# Mutating a minibinder against a DUF5615 protein

This site on a DUF5615 domain-containing protein from Alphaproteobacteria poses a mixed chemical problem. A strand edge offers backbone hydrogen bonds among arginines and a tryptophan, while the neighbouring helix sets nonpolar side chains beside polar and charged ones. All structures and outcomes here are computed, not measured, and real binding may differ.

Target sequence: MTATRLRLSLVLDEGVPVSVGKAFQEAGHEVHWFNDVFTKGAPDPLVATVAQLNEWVLIALDGDMKQLAKSAGIGHRSFSKLSLIKLSCDETVAAARVRVCMSLIEHEWHNGVTNGADRCLFLEIGNSWIRSNR

Starting binder, 85 residues: SPMLDFIREVTGEEFDEIPEENTADLREFMKNEVGLEFERAFLSKDGSMYGLVINIDGEIWLAVVEIDGDNYTIIYFKVPEEALQ

The predicted pose of the binder on its target:
């Protein structure tokens, strides 16, 4: 029996191809576009803070965003609850990779939510692989 | 076997399949601690990694799991049809 599929709400960091957002929308998920939420050039900590506070999965290209999400500052709020999908594949195939991986992304999300995980998604999508750091 | 060939190709490591009769404790651990349910399981010859064949809505994936103390990393590969033979 197929488990009940949970809808994701995502925000795209600056520079993520529009086609990636459309791939998530085609699968029935909610997408918040960077320019609808932020001004151009918004710094990574602001983007991460907004995504975490709204419980949005952040889609990012930048390895600095992945590193920020892993960090735990002494005396500062951590991004330990920020769900992230980092695209480490070629930009021209990013939407296709997301479509191939959609069921796995949804499975990981469902597991994280149903098990009460603090961070429900922490994925990196490469050209032929997906890494989950949990 | 085609699956072992695939696993070697994507990981660069040699694995052996864990016979089904020897998987009960691993199944409980993976389900409860990692959140993975597998159809077949493999162990790298150096013992550092598990290879788990999982089925998500009819799509077959290989989950390569490395455990380091309280932490673990999972790398997923979609399994091609030829490896399922």
């Amino acid at each position: 029996m197929t488990a009940t599929r949970l809808r994701l709400s995502l925000v795209l960091d600056e520079g993520v191809p529009v086609s990636v957002g459309k791939a998530f929308q085609e699968a029935g998920h909610e997408v918040h576009w960077f320019n609808d939420v932020f001004t151009k050039g918004a710094p990574d900590p602001l983007v991460a803070t907004v995504a975490q506070l709204n419980e949005w999965v952040l889609i990012a290209l930048d390895g600095d965003m992945k590193q920020l999400a892993k960090s735990a500052g002494i005396g500062h709020r951590s991004f330990s609850k920020l769900s992230l999908i980092k695209l480490s594949c070629d930009e021209t195939v990013a939407a296709a990779r997301v479509r191939v991986c959609m069921s796995l992304i949804e499975h990981e999300w469902h597991n994280g939510v149903t098990n009460g995980a603090d961070r429900c998604l922490f994925l990196e999508i490469g050209n032929s692989w997906i890494r989950s750091n949990r | 076997s085609p699956m072992l060939d695939f696993i070697r190709e994507v990981t660069g490591e040699e694995f052996d399949e864990i016979p089904e009769e020897n998987t009960a404790d691993l199944r409980e651990f993976m389900k409860n601690e990692v959140g993975l349910e597998f159809e077949r399981a493999f162990l790298s010859k150096d013992g550092s990694m598990y290879g788990l064949v999982i089925n998500i809505d009819g799509e077959i994936w290989l989950a390569v799991v490395e455990i380091d103390g309280d932490n673990y990393t999972i790398i997923y590969f979609k399994v091609p049809e030829e490896a399922l033979q």

At the start, the binder's fifth strand pairs with target I130 and S132, and its third and fourth strands reach the target helix. All mutations are in the binder, and residues numbered 100 or higher belong to the target.

1. Once Y to I at position 72 is made, the predicted interaction is strengthened. The tyrosine, on the fifth strand, rests against target R134; isoleucine instead pairs with it backbone to backbone, and binder T73 gains a hydrogen bond to N133. The smaller, branched side chain probably lets the strands pair further. This becomes the running best.

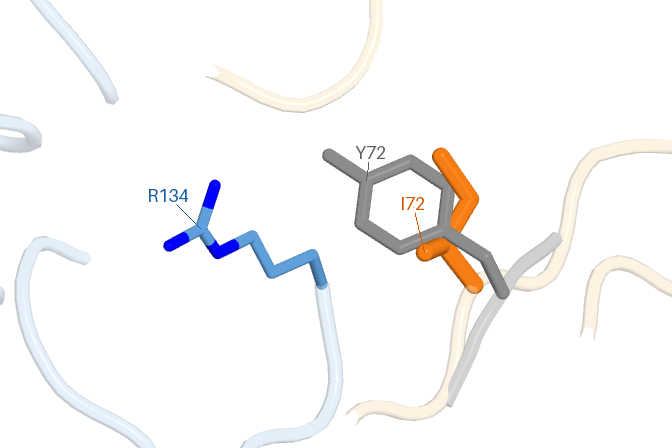
Y to I at position 72 is shown by R134, with the old side chain gray, the new one orange and target residues blue. Throughout, dashed lines are the polar contacts of just the one model drawn; the text goes by what most predictions agree on, which may be fewer bonds.

2. I to Y at position 74 is expected to weaken binding greatly. This fifth-strand residue keeps its backbone bond to target S132, but its packing shifts from R134 to S132. Binder V34, I72 and T73 all lose hydrogen bonds, suggesting that the ring crowds the end of the target strand.

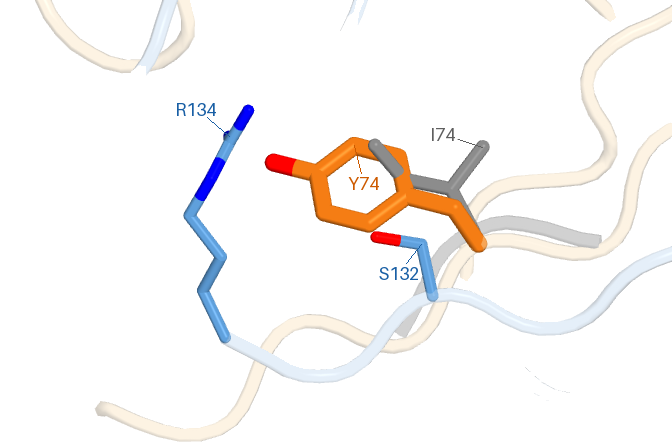
I to Y at position 74 appears with target S132 and R134.

3. What D to E at position 57 does, basically, is leave predicted binding as it was. The loop aspartate has no lasting contact, and the longer glutamate only grazes target R5 and S103. Aspartate stays.

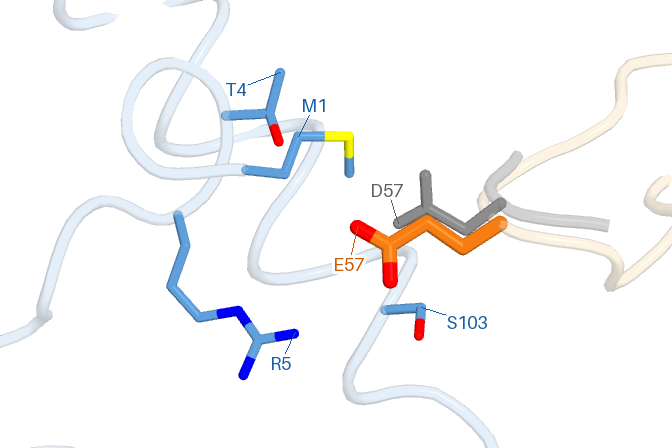
D to E at position 57 appears with target R5 and S103.

4. Introducing I to W at position 74 sharply lowers modelled binding. Tryptophan keeps the backbone bond to target S132 and lies against both S132 and R134, but binder I72 loses its pairing with R134, and Y76 its packing on E108. As with tyrosine, fitting a ring here seems to cost the neighbours.

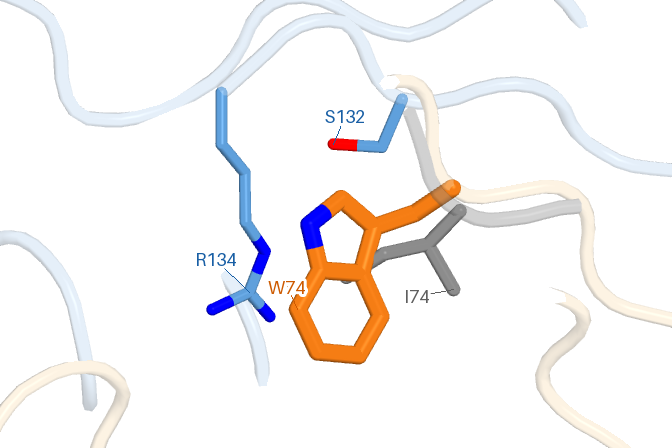
I to W at position 74 appears with target S132 and R134.

5. The predicted affinity conferred by Y to R at position 76 trails far behind that of the running best. This fifth-strand tyrosine nestles against target L104, E108 and I130, hydrogen bonds to E108, and pairs with the I130 backbone. The arginine variant cannot be placed reliably, so its contacts are unknown, but a flexible cation plausibly makes a poor substitute for the ring.

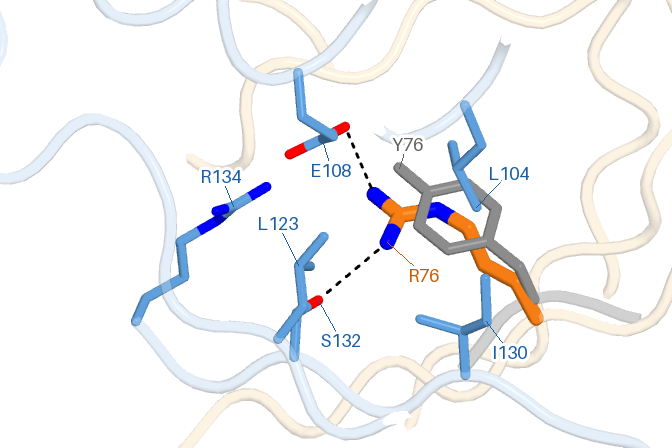
Y to R at position 76 appears with target L104, E108 and I130.

6. The variant with I to Y at position 56 is predicted to bind much less avidly than the running best. From the third strand, isoleucine covers target S103, L104 and H107. Tyrosine adds a hydrogen bond to H107 but gives up S103, and binder T73 loses its bond to N133. A compact fit against the helix apparently matters more than the new bond.

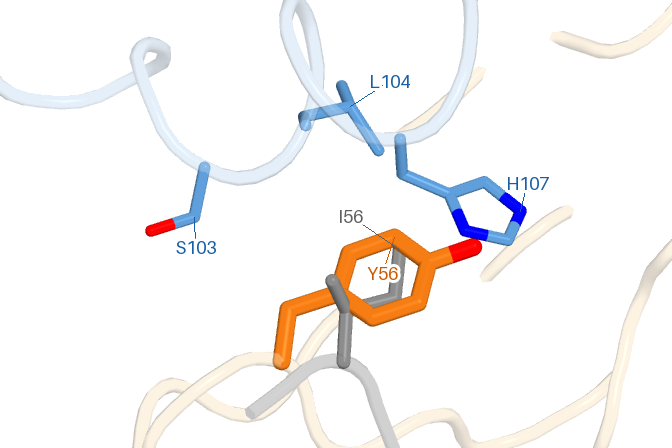
I to Y at position 56 appears with target S103, L104 and H107.

7. Once I to Q at position 75 is made, the computed interaction is badly undermined. The fifth-strand isoleucine leans on target R131, whereas glutamine merely brushes W129, I130 and R131, and binder T73 loses its bond to N133. The arginine's aliphatic stem may prefer a nonpolar partner.

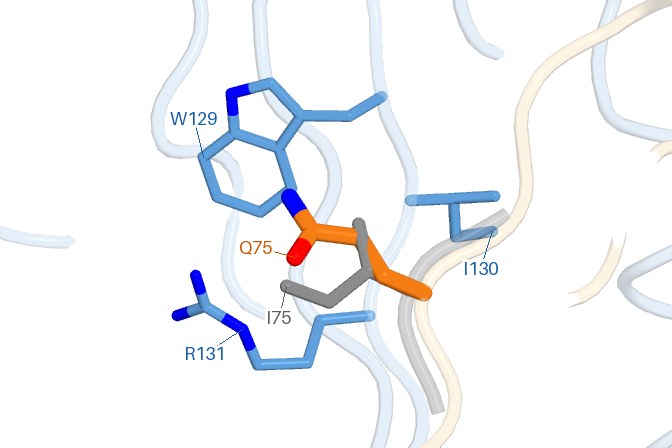
I to Q at position 75 appears with target W129, I130 and R131.

8. V to K at position 34 is expected to weaken binding. In the binder's second helix, this residue's backbone hydrogen bond moves from target R134 to N111, and lysine brings positive charge near R134. Repulsion could explain why binder I72 and I74 both lose their hold on that arginine.

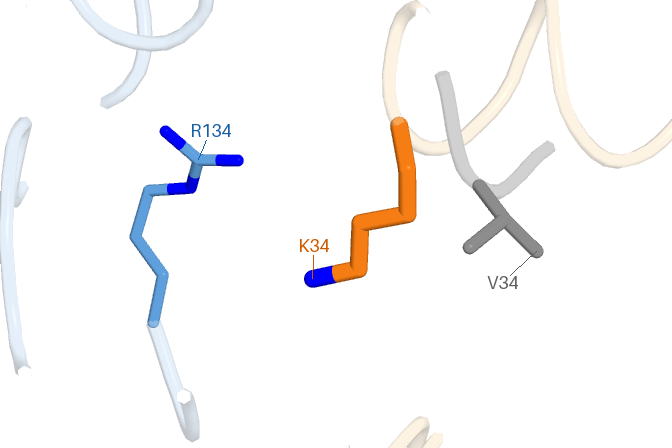
V to K at position 34 appears with target R134.

9. What T to N at position 73 does is reduce predicted binding. Both residues hydrogen bond to target N133, but only threonine also sits against R131. Its branched shape probably supplies that packing while suiting the fifth strand better.

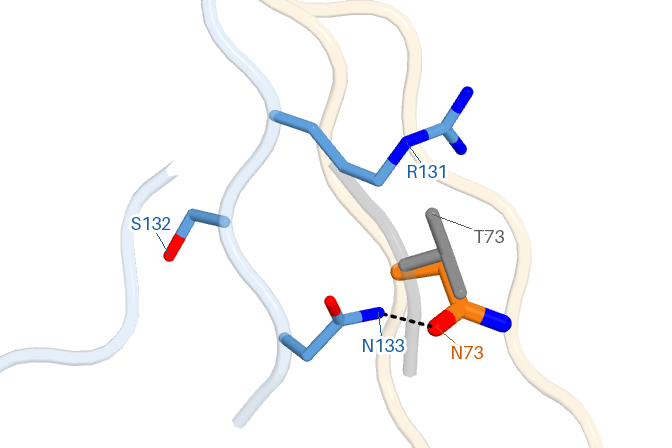
T to N at position 73 appears with target R131, S132 and N133.

10. Introducing Y to N at position 76 lowers modelled binding. The binder docks differently: asparagine pairs with the backbone of target S132 and R134, and both touches and hydrogen bonds to N133. Tyrosine's contacts with L104, E108 and I130 are gone, suggesting that the ring helps set the strand register.

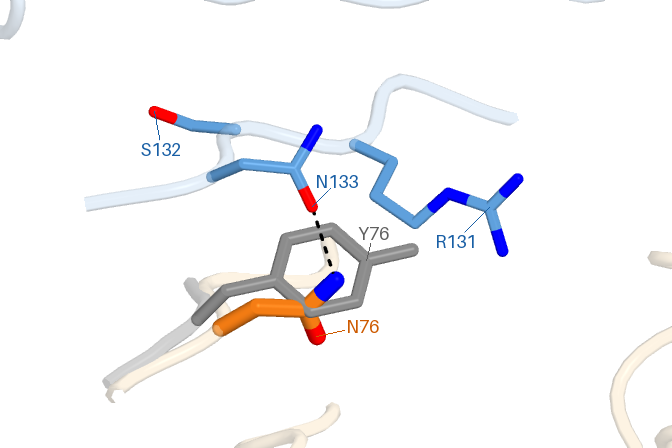
Y to N at position 76 appears with target R131, S132 and N133, with the old binder laid onto the new pose.

11. The predicted affinity conferred by E to S at position 39 exceeds that of the running best. Neither residue, on the second strand, makes a persistent target contact. The only new feature is binder D57 approaching the like-charged E106, so the contacts do not explain the gain. Serine is carried forward alongside I72.

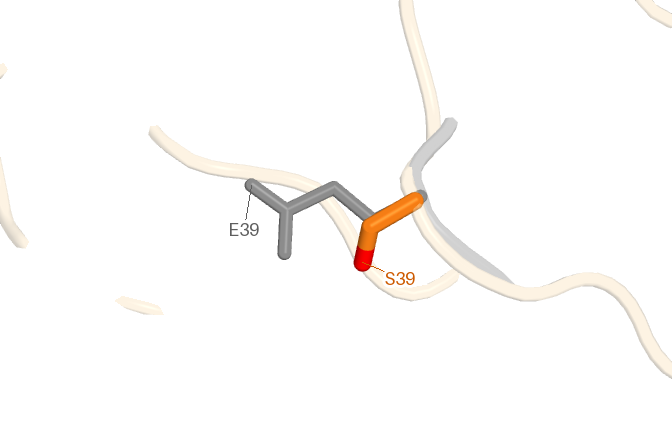
E to S at position 39 is shown, with no target residue near enough to draw.

12. The variant with I to P at position 60 is expected to bind about as well as the running best. Neither residue engages the target from this fourth-strand position, and a new hydrogen bond from binder D57 to S103 brings no evident benefit. Isoleucine stays.

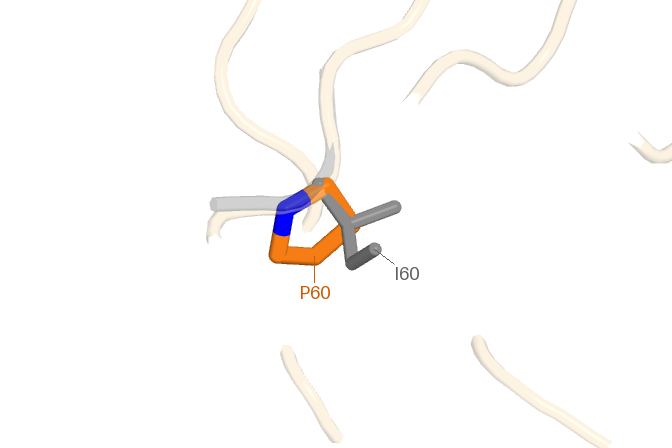
I to P at position 60 is shown, with no target residue in drawing range.

13. Once W to V at position 61 is made, the computed interaction is severely undermined. Tryptophan reaches from the fourth strand to target C101, L104 and I130, bridging helix and strand, and valine seems too short to reach any of them. Binder D57 gains a hydrogen bond to S103, while T73 loses its bond to N133.

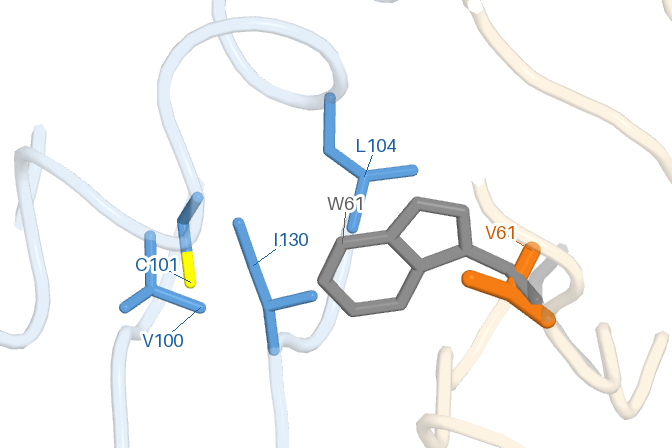
W to V at position 61 appears with target C101, L104 and I130.

14. E to I at position 59 is expected to improve binding. Either residue only skims target V100 and S103 from the fourth strand, but binder D57 now settles against S103. Removing a charge beside V100 may help, though such light contacts leave the cause uncertain. The mutation joins the running best.

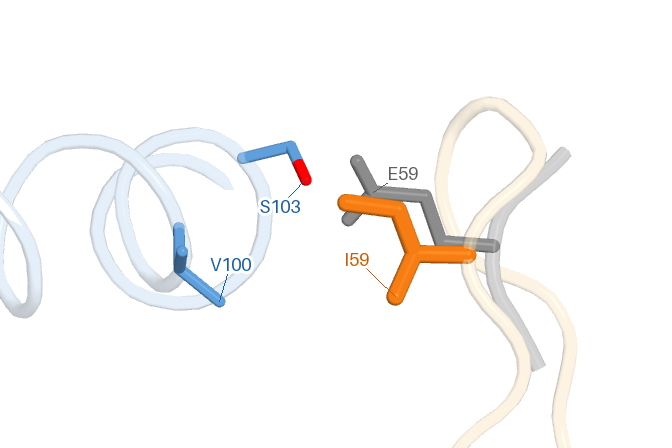
E to I at position 59 appears with target V100 and S103.

15. What F to Y at position 77 does, basically, is leave predicted binding unchanged. Both rings extend from the fifth strand onto target W129, and the hydroxyl adds no contact. Phenylalanine stays.

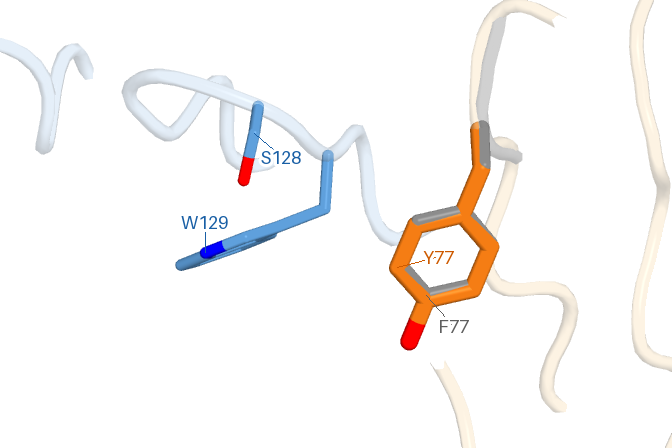
F to Y at position 77 appears with target S128 and W129.

16. Introducing I to D at position 72 lowers modelled binding. Aspartate keeps the backbone bond and even packs against target R134, yet binder G35 loses a backbone hydrogen bond to H107, and I75 comes off R131. Aspartate's poor strand propensity may outweigh any attraction to the arginine.

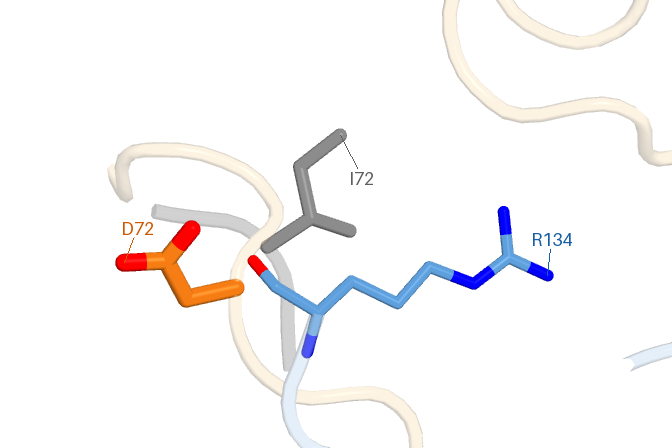
I to D at position 72 appears with target R134.

17. The predicted affinity conferred by I to M at position 75 roughly equals that of the running best. Methionine holds target R131 and also reaches W129, while binder I72 gains packing against R134. Set beside the glutamine result, this suggests that nonpolar character matters more here than exact shape. Isoleucine stays.

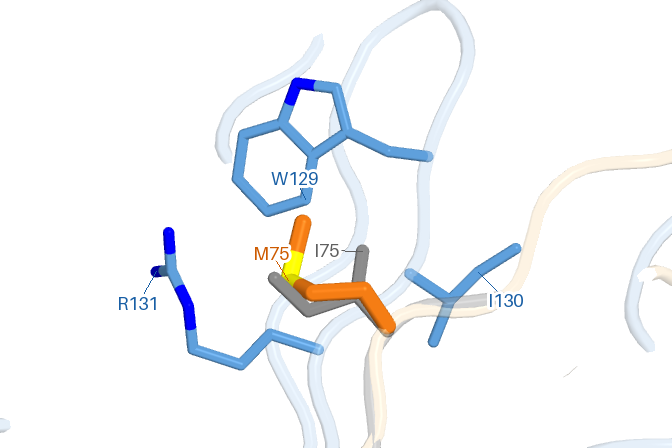
I to M at position 75 appears with target W129, I130 and R131.

18. The variant with W to I at position 61 is predicted to bind less avidly than the running best. Isoleucine just grazes target L104 and misses C101 and I130, although binder D57 gains a hydrogen bond to S103. As with valine, hydrophobicity without the indole's reach appears insufficient.

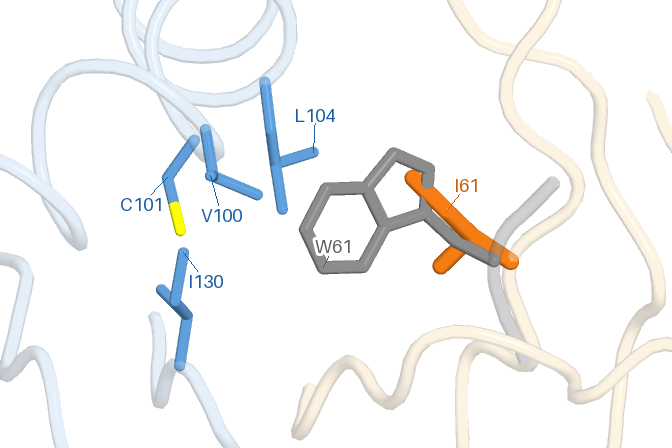
W to I at position 61 appears with target C101, L104 and I130.

19. Once I to G at position 72 is made, the predicted interaction is undermined. The backbone bond to target R134 survives, but binder I75 again loses its packing on R131. Glycine, like aspartate, is a poor strand former, so isoleucine probably serves by steadying the strand.

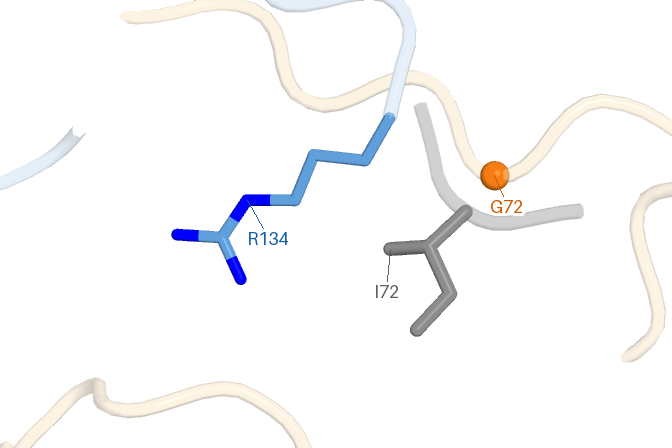
I to G at position 72 appears with target R134.

The overall best is the design from trial 14, which carries Y to I at position 72, E to S at position 39 and E to I at position 59. It is predicted to bind far better than the start, and its interface is modelled with confidence.

Final sequence: SPMLDFIREVTGEEFDEIPEENTADLREFMKNEVGLEFSRAFLSKDGSMYGLVINIDGIIWLAVVEIDGDNITIIYFKVPEEALQ

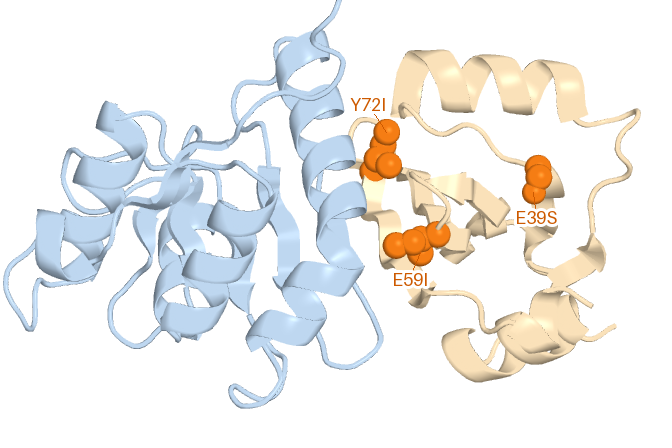
The whole final complex shows the target in pale blue and the binder in pale orange, with side chains that differ from the start as orange spheres.

Against this target, the predictions favor a binder strand whose positions 72, 74 and 76 pair with the backbone of target R134, S132 and I130. Of the residues tried, compact, branched isoleucine does best at 72 and 74. Tyrosine at 76 combines packing on L104 and I130 with a hydrogen bond to E108. On the strand's other face, the preference is for threonine at 73 against R131 and N133, isoleucine or methionine at 75 against R131, and phenylalanine or tyrosine at 77 against W129.

At the target helix, the predictions favor tryptophan's reach at binder position 61 and isoleucine's close fit at 56. They also prefer serine at 39 and isoleucine at 59 to glutamate, for less clear reasons. They argue against large rings at 56 and 74, smaller side chains at 61, poor strand formers at 72, polar amides at 73 and 75, losing the ring at 76, and positive charge at 34, beside target R134.